# Edits to a nanobody against a PTS EIIB type-3 domain

The target was a PTS EIIB type-3 domain-containing protein from Chloroflexota.

Target sequence: MRVLIVCSWGMSTSLLVDSMLAAAQERGCELSVEALSAGEYAERVDACDIVLIAPQIRHLRKSIEKLAASAGKPVALIEPFHYATMNGQAVLEQVLSLLPSEGKTAT

Starting nanobody, numbered sequentially along the chain: EVQLVESGGGLVQPGGSLRLSCVGSGRGFDEYYVGWYRQAPGQEPEFLARIADDGELFYADSVKGRFTISRDLAKSTVYLQMDYLKPEDTAVYYCNAVSVALASEAWGQGTQVTVSS

Predicted structure:
């Protein structure tokens, strides 16, 4: 499962990413997480399963969602409280609730 | 490919006003979300305001009601009007242009705003 986090210039997400990876390992879930700027995102969106938007760049949400939709990728805004507390388990639960339930199944 | 030049910073007394300008050069400036951040020494950058390519406006709660973003597409310029300035508004102000569709992001070099108490 490949997750892209779109985040602001100079923003550190490493603690959240580490927390998500630890939660995934505890669940026996294969996870890769990559944090990128909005300018880098378009080059990687086709290779991911889901896009997450950091709360600090929610003002770009429409643009991020538009590209993700054209690539067939689900999108979620990281809940601000989970981001602020570096709660990787809660963010992983956001991801899992959208995959594959937000993607189209064959019906 | 887009290059940004900020201007309009300076020294101002508390309660004063400044207008910052961000002039963009390069093709497709009207396709960019253009906005402003600031950074005080020892702090993380803070988002202030952005104007979307379709003209939708976004403001941080900390500046809503005091700062106004606007643009003149004919001049490829985005403005930040700052009113009722406070000493805590002292920072370097950066213009940012981003287009997700064009996979492009640019920053200006910054302009200093100092509000002396």

All structures and binding outcomes described here were computed, not measured.

Mutant 1. The binder received asparagine in place of Gly28, which had no stable target contact, and leucine in place of Tyr33, which lay against target Leu60 and Ser63. Predicted binding improved, and this mutant became the baseline, the design on which further edits were made. Leu33 kept only Leu60, Asn28 found no partner, and binder Val98 lost its contact with target Ala38. The contacts did not explain the gain, and neither edit could be credited alone.

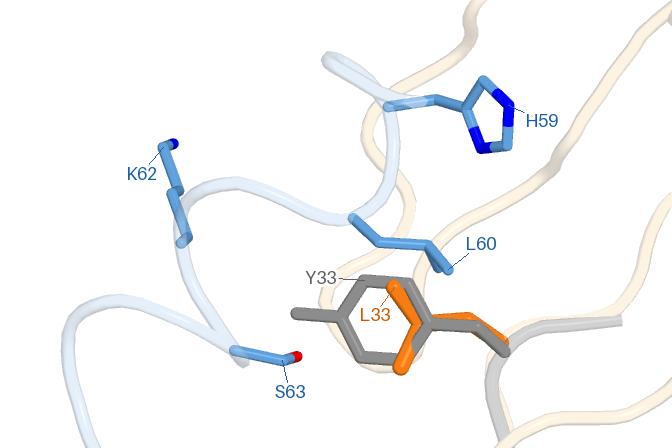
Leucine (orange) in place of binder Tyr33 (gray), with target His59, Leu60, Lys62 and Ser63 (blue). Dashes in these pictures mark polar contacts in a single prediction; the text follows the consensus of the predictions, so the two can differ.

Mutant 2. Aspartate went in place of binder Glu56, which formed a salt bridge with target Lys62, and phenylalanine in place of Glu105, which grazed target Ser37, Ala38 and Gly39. The pair was predicted to diminish binding sharply. No reliable complex emerged; the shorter acid or the bulky ring could have been responsible.

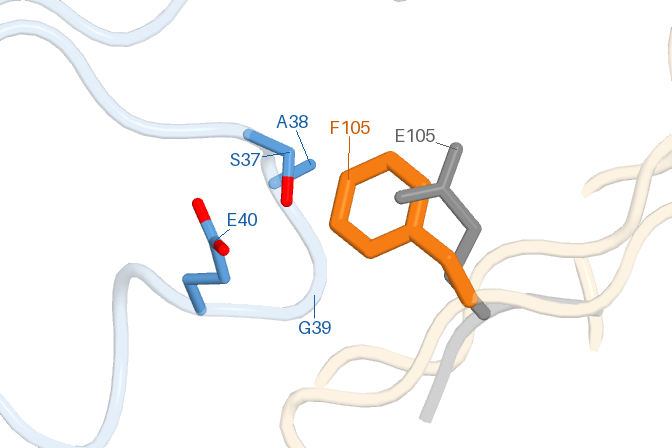
Phenylalanine in place of binder Glu105, overlaid on the baseline pose beside target Ser37 to Glu40.

Mutant 3. The edits were arginine in place of Leu33 and isoleucine in place of Val98, two binder residues resting on target Leu60. Predicted binding was greatly reduced, and the binder could not be placed with confidence. Burying a charge beside leucine was a plausible cost, though the larger isoleucine may have added to it.

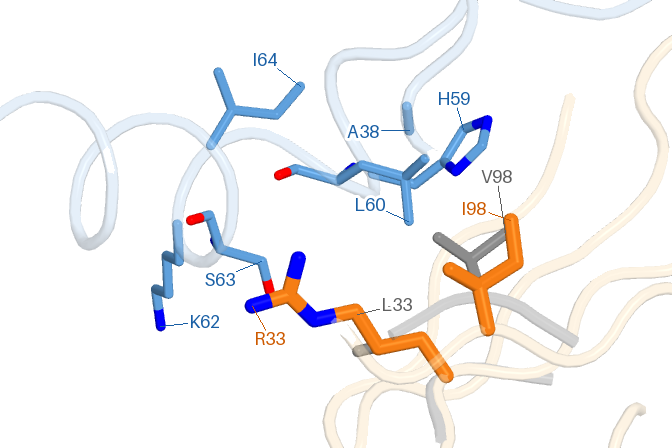
Arginine and isoleucine in place of binder Leu33 and Val98, overlaid on the baseline pose near target Ala38, Leu60 and Ser63.

Mutant 4. Aspartate in place of binder Glu56, the partner of target Lys62, was tested alone. Predicted binding was essentially unchanged, and the baseline stood. Asp56 kept the salt bridge, suggesting that either acid could reach the flexible lysine and implicating Phe105 in the loss seen in mutant 2.

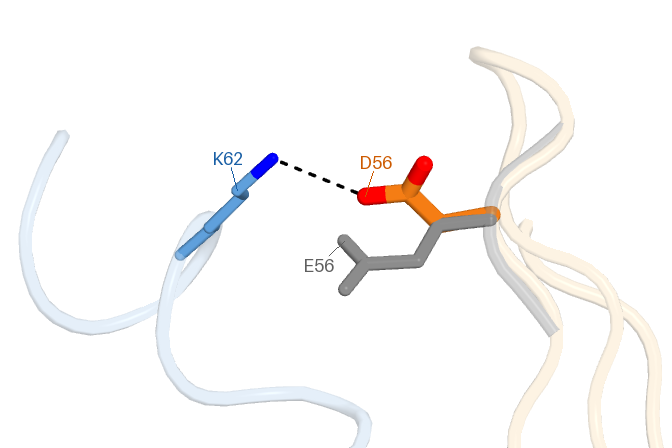
Aspartate in place of binder Glu56, with target Lys62.

Mutant 5. Isoleucine in place of binder Glu56 put a hydrocarbon where the acid had paired with target Lys62. This edit was predicted to diminish binding. Ile56 made no lasting contact, and although binder Asp54 took up a salt bridge with the lysine, it apparently did not compensate.

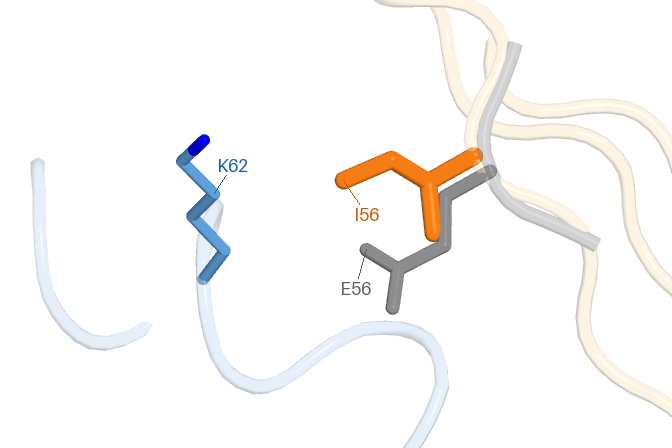
Isoleucine in place of binder Glu56, with target Lys62.

Mutant 6. The binder carried isoleucine in place of Leu33, which touched target Leu60. A large reduction in predicted binding followed, with no dependable bound arrangement. The two side chains are equal in size and similarly hydrophobic, so shape probably mattered: isoleucine branches next to the backbone, whereas leucine and the original tyrosine do not.

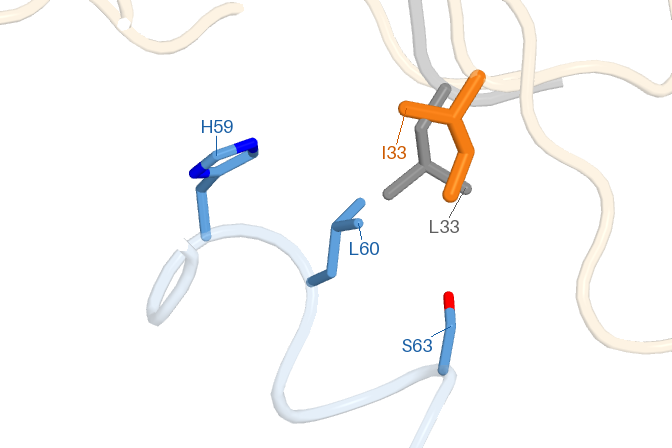
Isoleucine in place of binder Leu33, with target His59, Leu60 and Ser63.

Mutant 7. Isoleucine in place of binder Val98 added one carbon to another neighbor of target Leu60. Predicted binding was reduced. Ile98 reached target Ala38 and Gly39 as well as Leu60, but the extra contact may have amounted to crowding. The loss was milder than in mutant 3, suggesting that Arg33 had contributed there.

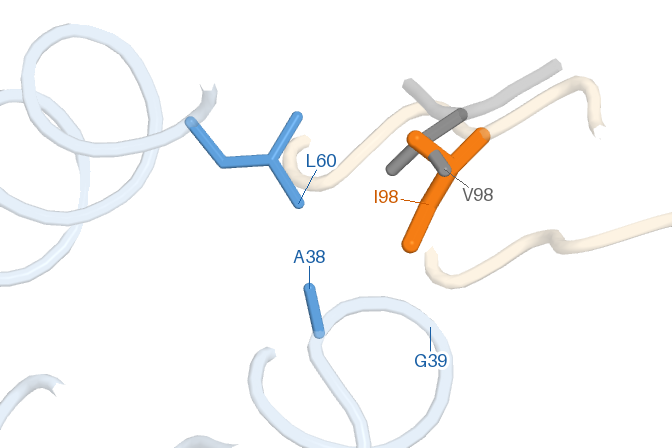
Isoleucine in place of binder Val98, with target Ala38, Gly39 and Leu60.

Mutant 8. This binder had methionine in place of Phe58, which leaned on target His59, and glycine in place of Ala103, which skimmed target Gly39 and Ala42. Together the edits were predicted to diminish binding severely. The complex was poorly defined, perhaps because a ring was lost beside the histidine or because glycine loosened the binder's CDR3 loop.

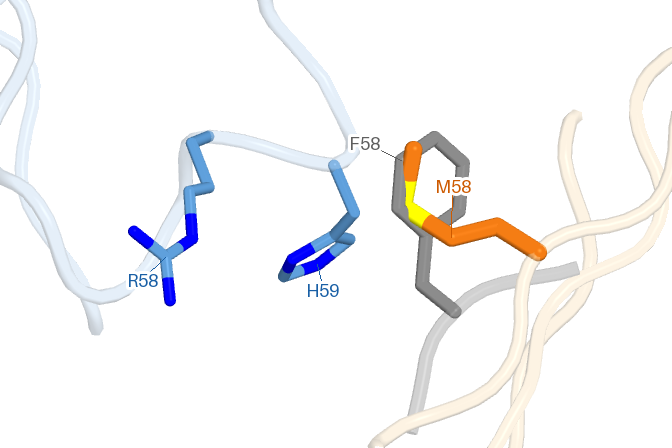
Methionine in place of binder Phe58, with target Arg58 and His59.

Mutant 9. Isoleucine in place of binder Leu33, beside target Leu60, was combined with arginine in place of Val100, which nestled among target Tyr41, Ser63, Ile64 and Leu67. Predicted binding was much reduced, and no trustworthy pose remained. Arginine seemed ill suited to that largely nonpolar patch, but Ile33 alone had already caused such a loss.

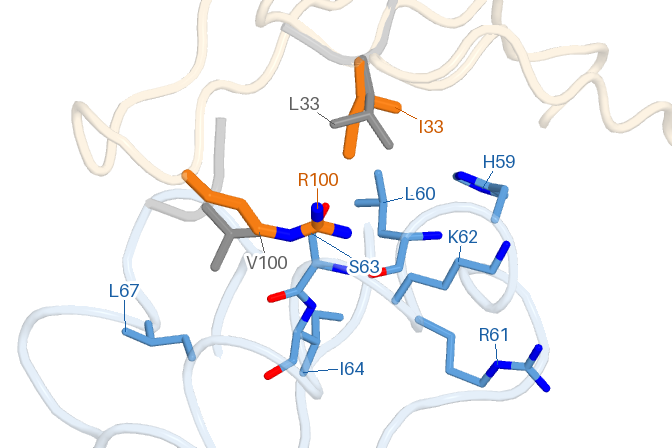
Isoleucine and arginine in place of binder Leu33 and Val100, overlaid on the baseline pose near target Leu60, Ser63, Ile64 and Leu67.

Mutant 10. The binder took tyrosine in place of Phe58, which contacted target His59, and threonine in place of Ser104, which brushed target Gly39. The combination was predicted to diminish binding. Both contacts persisted, leaving the loss unexplained and attributable to either the added hydroxyl or the added methyl group.

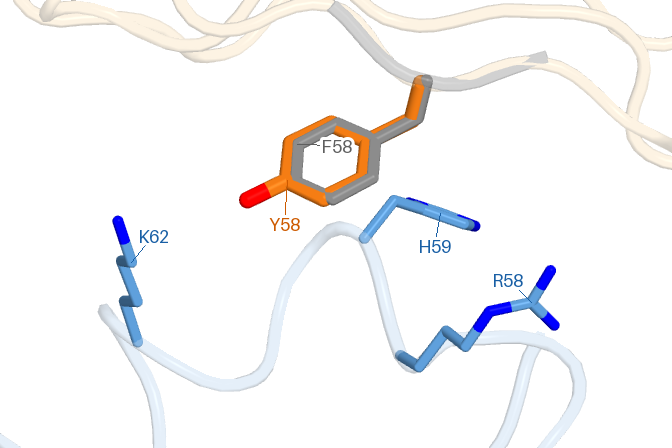
Tyrosine in place of binder Phe58, with target Arg58, His59 and Lys62.

Mutant 11. Serine in place of binder Phe58 set a small polar group where the ring had met target His59. Predicted binding was sharply reduced, and the binder's position became uncertain. Serine was probably too small to cover the histidine.

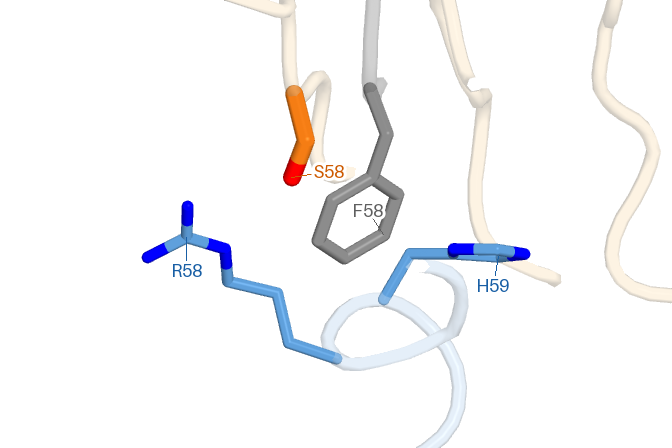
Serine in place of binder Phe58, with target Arg58 and His59.

Mutant 12. Serine went in place of binder Arg50, which hydrogen-bonded to target His59 and lay along both His59 and Leu60, and leucine in place of Val98, also against target Leu60. These edits were predicted to diminish binding greatly. Ser50 scarcely reached His59, while Leu98 touched target Ala38 and Leu60. Binder Tyr37 switched its hydrogen bond from target Ser8 to His59, and binder Asp54 paired with target Lys62. Losing arginine's dual role was a likely cause, but neither edit was tested alone.

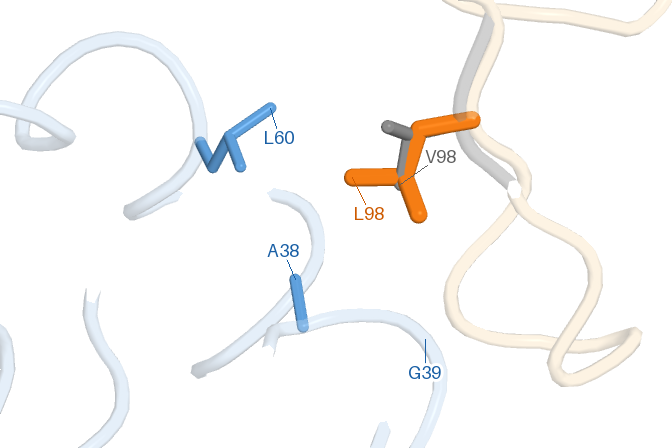
Leucine in place of binder Val98, with target Ala38, Gly39 and Leu60.

Mutant 13. The sole edit was leucine in place of binder Phe58, the neighbor of target His59. Predicted binding was heavily reduced, with no convincing complex. Hydrophobicity alone seemed insufficient; a flat aromatic face probably suited the histidine better.

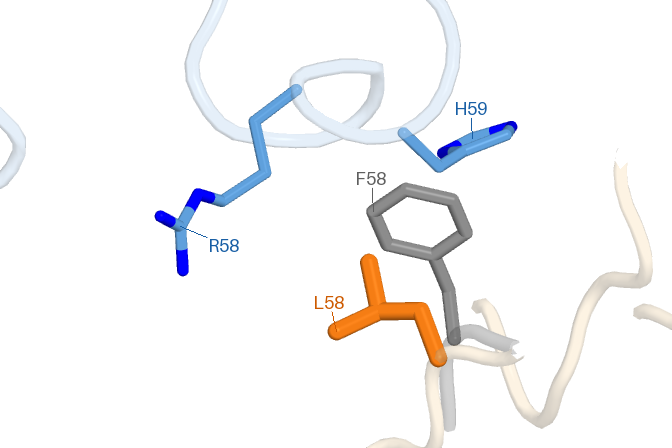
Leucine in place of binder Phe58, with target Arg58 and His59.

Mutant 14. Glutamate in place of binder Asp54 lengthened a CDR2 side chain that had no persistent target contact. The edit was predicted to boost binding and joined the baseline. Glu54 also lacked a steady partner, but adjacent Asp53 now rested against target Lys62 and hydrogen-bonded to the backbone and side chain of target Ser63. The benefit was probably indirect, through a shift in the loop.

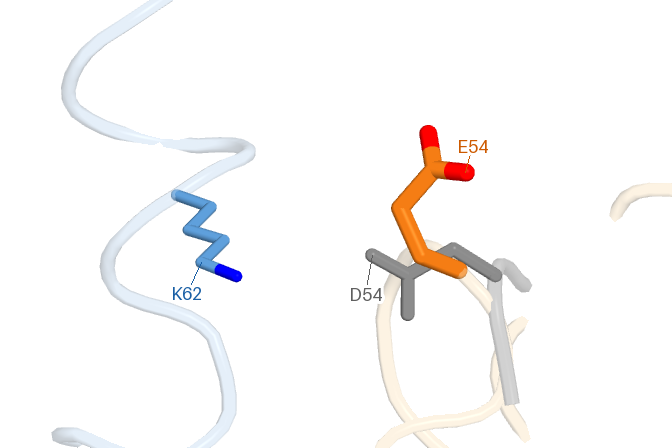
Glutamate in place of binder Asp54, with target Lys62.

Mutant 15. The binder received aspartate in place of Ser104, which lightly touched target Gly39. Predicted binding was about the same, and the edit was not kept. Asp104 made the same glancing contact, consistent with a peripheral position that tolerated charge.

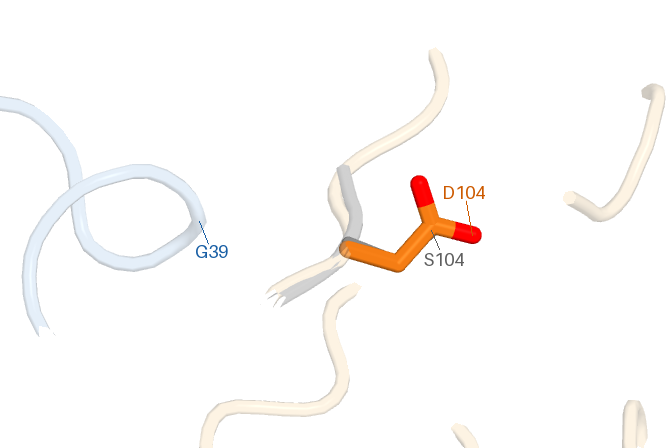
Aspartate in place of binder Ser104, with target Gly39.

Mutant 16. Glutamine was put in place of binder Phe58, which in this baseline lay against target Arg58 and His59. Predicted binding was greatly reduced, and no clear binding mode emerged. The polar amide apparently could not stand in for an aromatic ring any more than serine or leucine had.

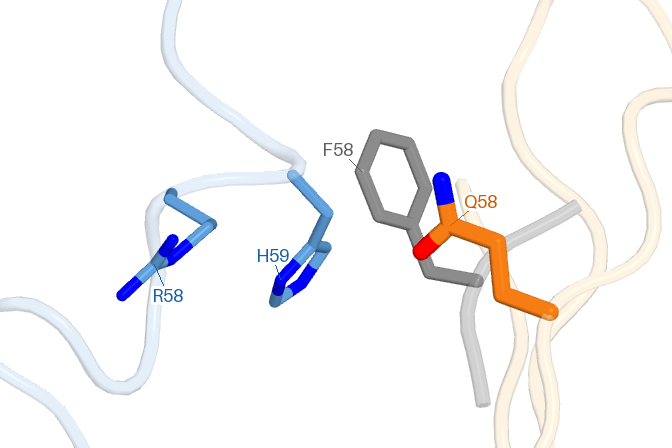
Glutamine in place of binder Phe58, with target Arg58 and His59.

Mutant 17. Methionine went in place of binder Val100, which contacted the target's helical residues Tyr41, Ser63, Ile64 and Leu67. Predicted binding improved, making this the baseline. Met100 kept those partners and added target Ala38 and Ala42. Nearby, binder Val98 regained Ala38, Ala103 settled against Ala42, and Glu105 hydrogen-bonded to the backbone of target Gly39, although binder Asp53 lost its bond to the Ser63 side chain. The long, flexible methionine probably filled the space between the helices more fully and drew CDR3 closer.

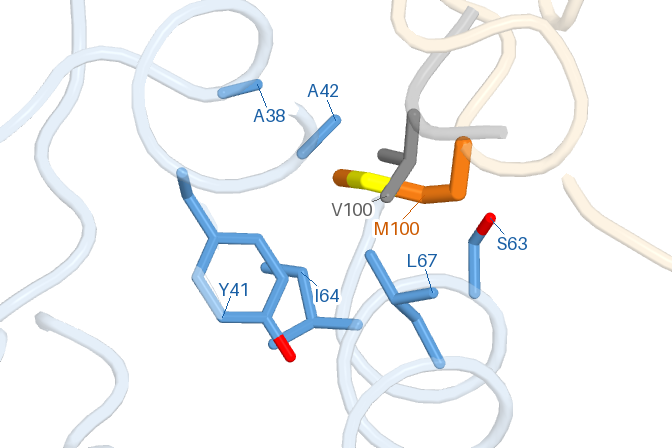
Methionine in place of binder Val100, with target Ala38, Tyr41, Ala42, Ser63, Ile64 and Leu67.

Mutant 17 was the best design overall. It carried Asn28, Leu33, Glu54 and Met100, its interface was modelled with confidence, and its predicted binding was greatly improved over the start.

Final sequence: EVQLVESGGGLVQPGGSLRLSCVGSGRNFDEYLVGWYRQAPGQEPEFLARIADEGELFYADSVKGRFTISRDLAKSTVYLQMDYLKPEDTAVYYCNAVSMALASEAWGQGTQVTVSS

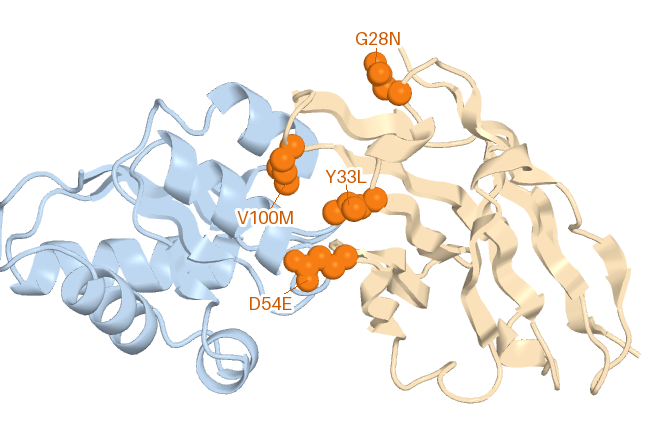
The final complex, with the target pale blue, the binder pale orange and side chains differing from the start as orange spheres.

The predictions favored a binder that enclosed target His59 and Leu60 closely. Binder Phe47 and Phe58 supplied aromatic rings for the histidine, Leu33 and Val98 supplied nonpolar packing for the leucine, and Arg50 spanned both while hydrogen-bonding to His59. They also favored an acid at binder position 56 for target Lys62, methionine at 100 for the nonpolar patch between the helices, and glutamate at 54, beside the Asp53 that engaged target Ser63. The unedited framework residues Tyr37, Gln39, Pro45, Tyr94 and Trp107 surrounded target Trp9.

The edits to avoid, on these predictions, were a nonaromatic residue at binder position 58 and isoleucine at 33, 56 or 98. Phenylalanine at 105, arginine at 33 or 100, and removal of Arg50 were also suspect, though each appeared only alongside another edit.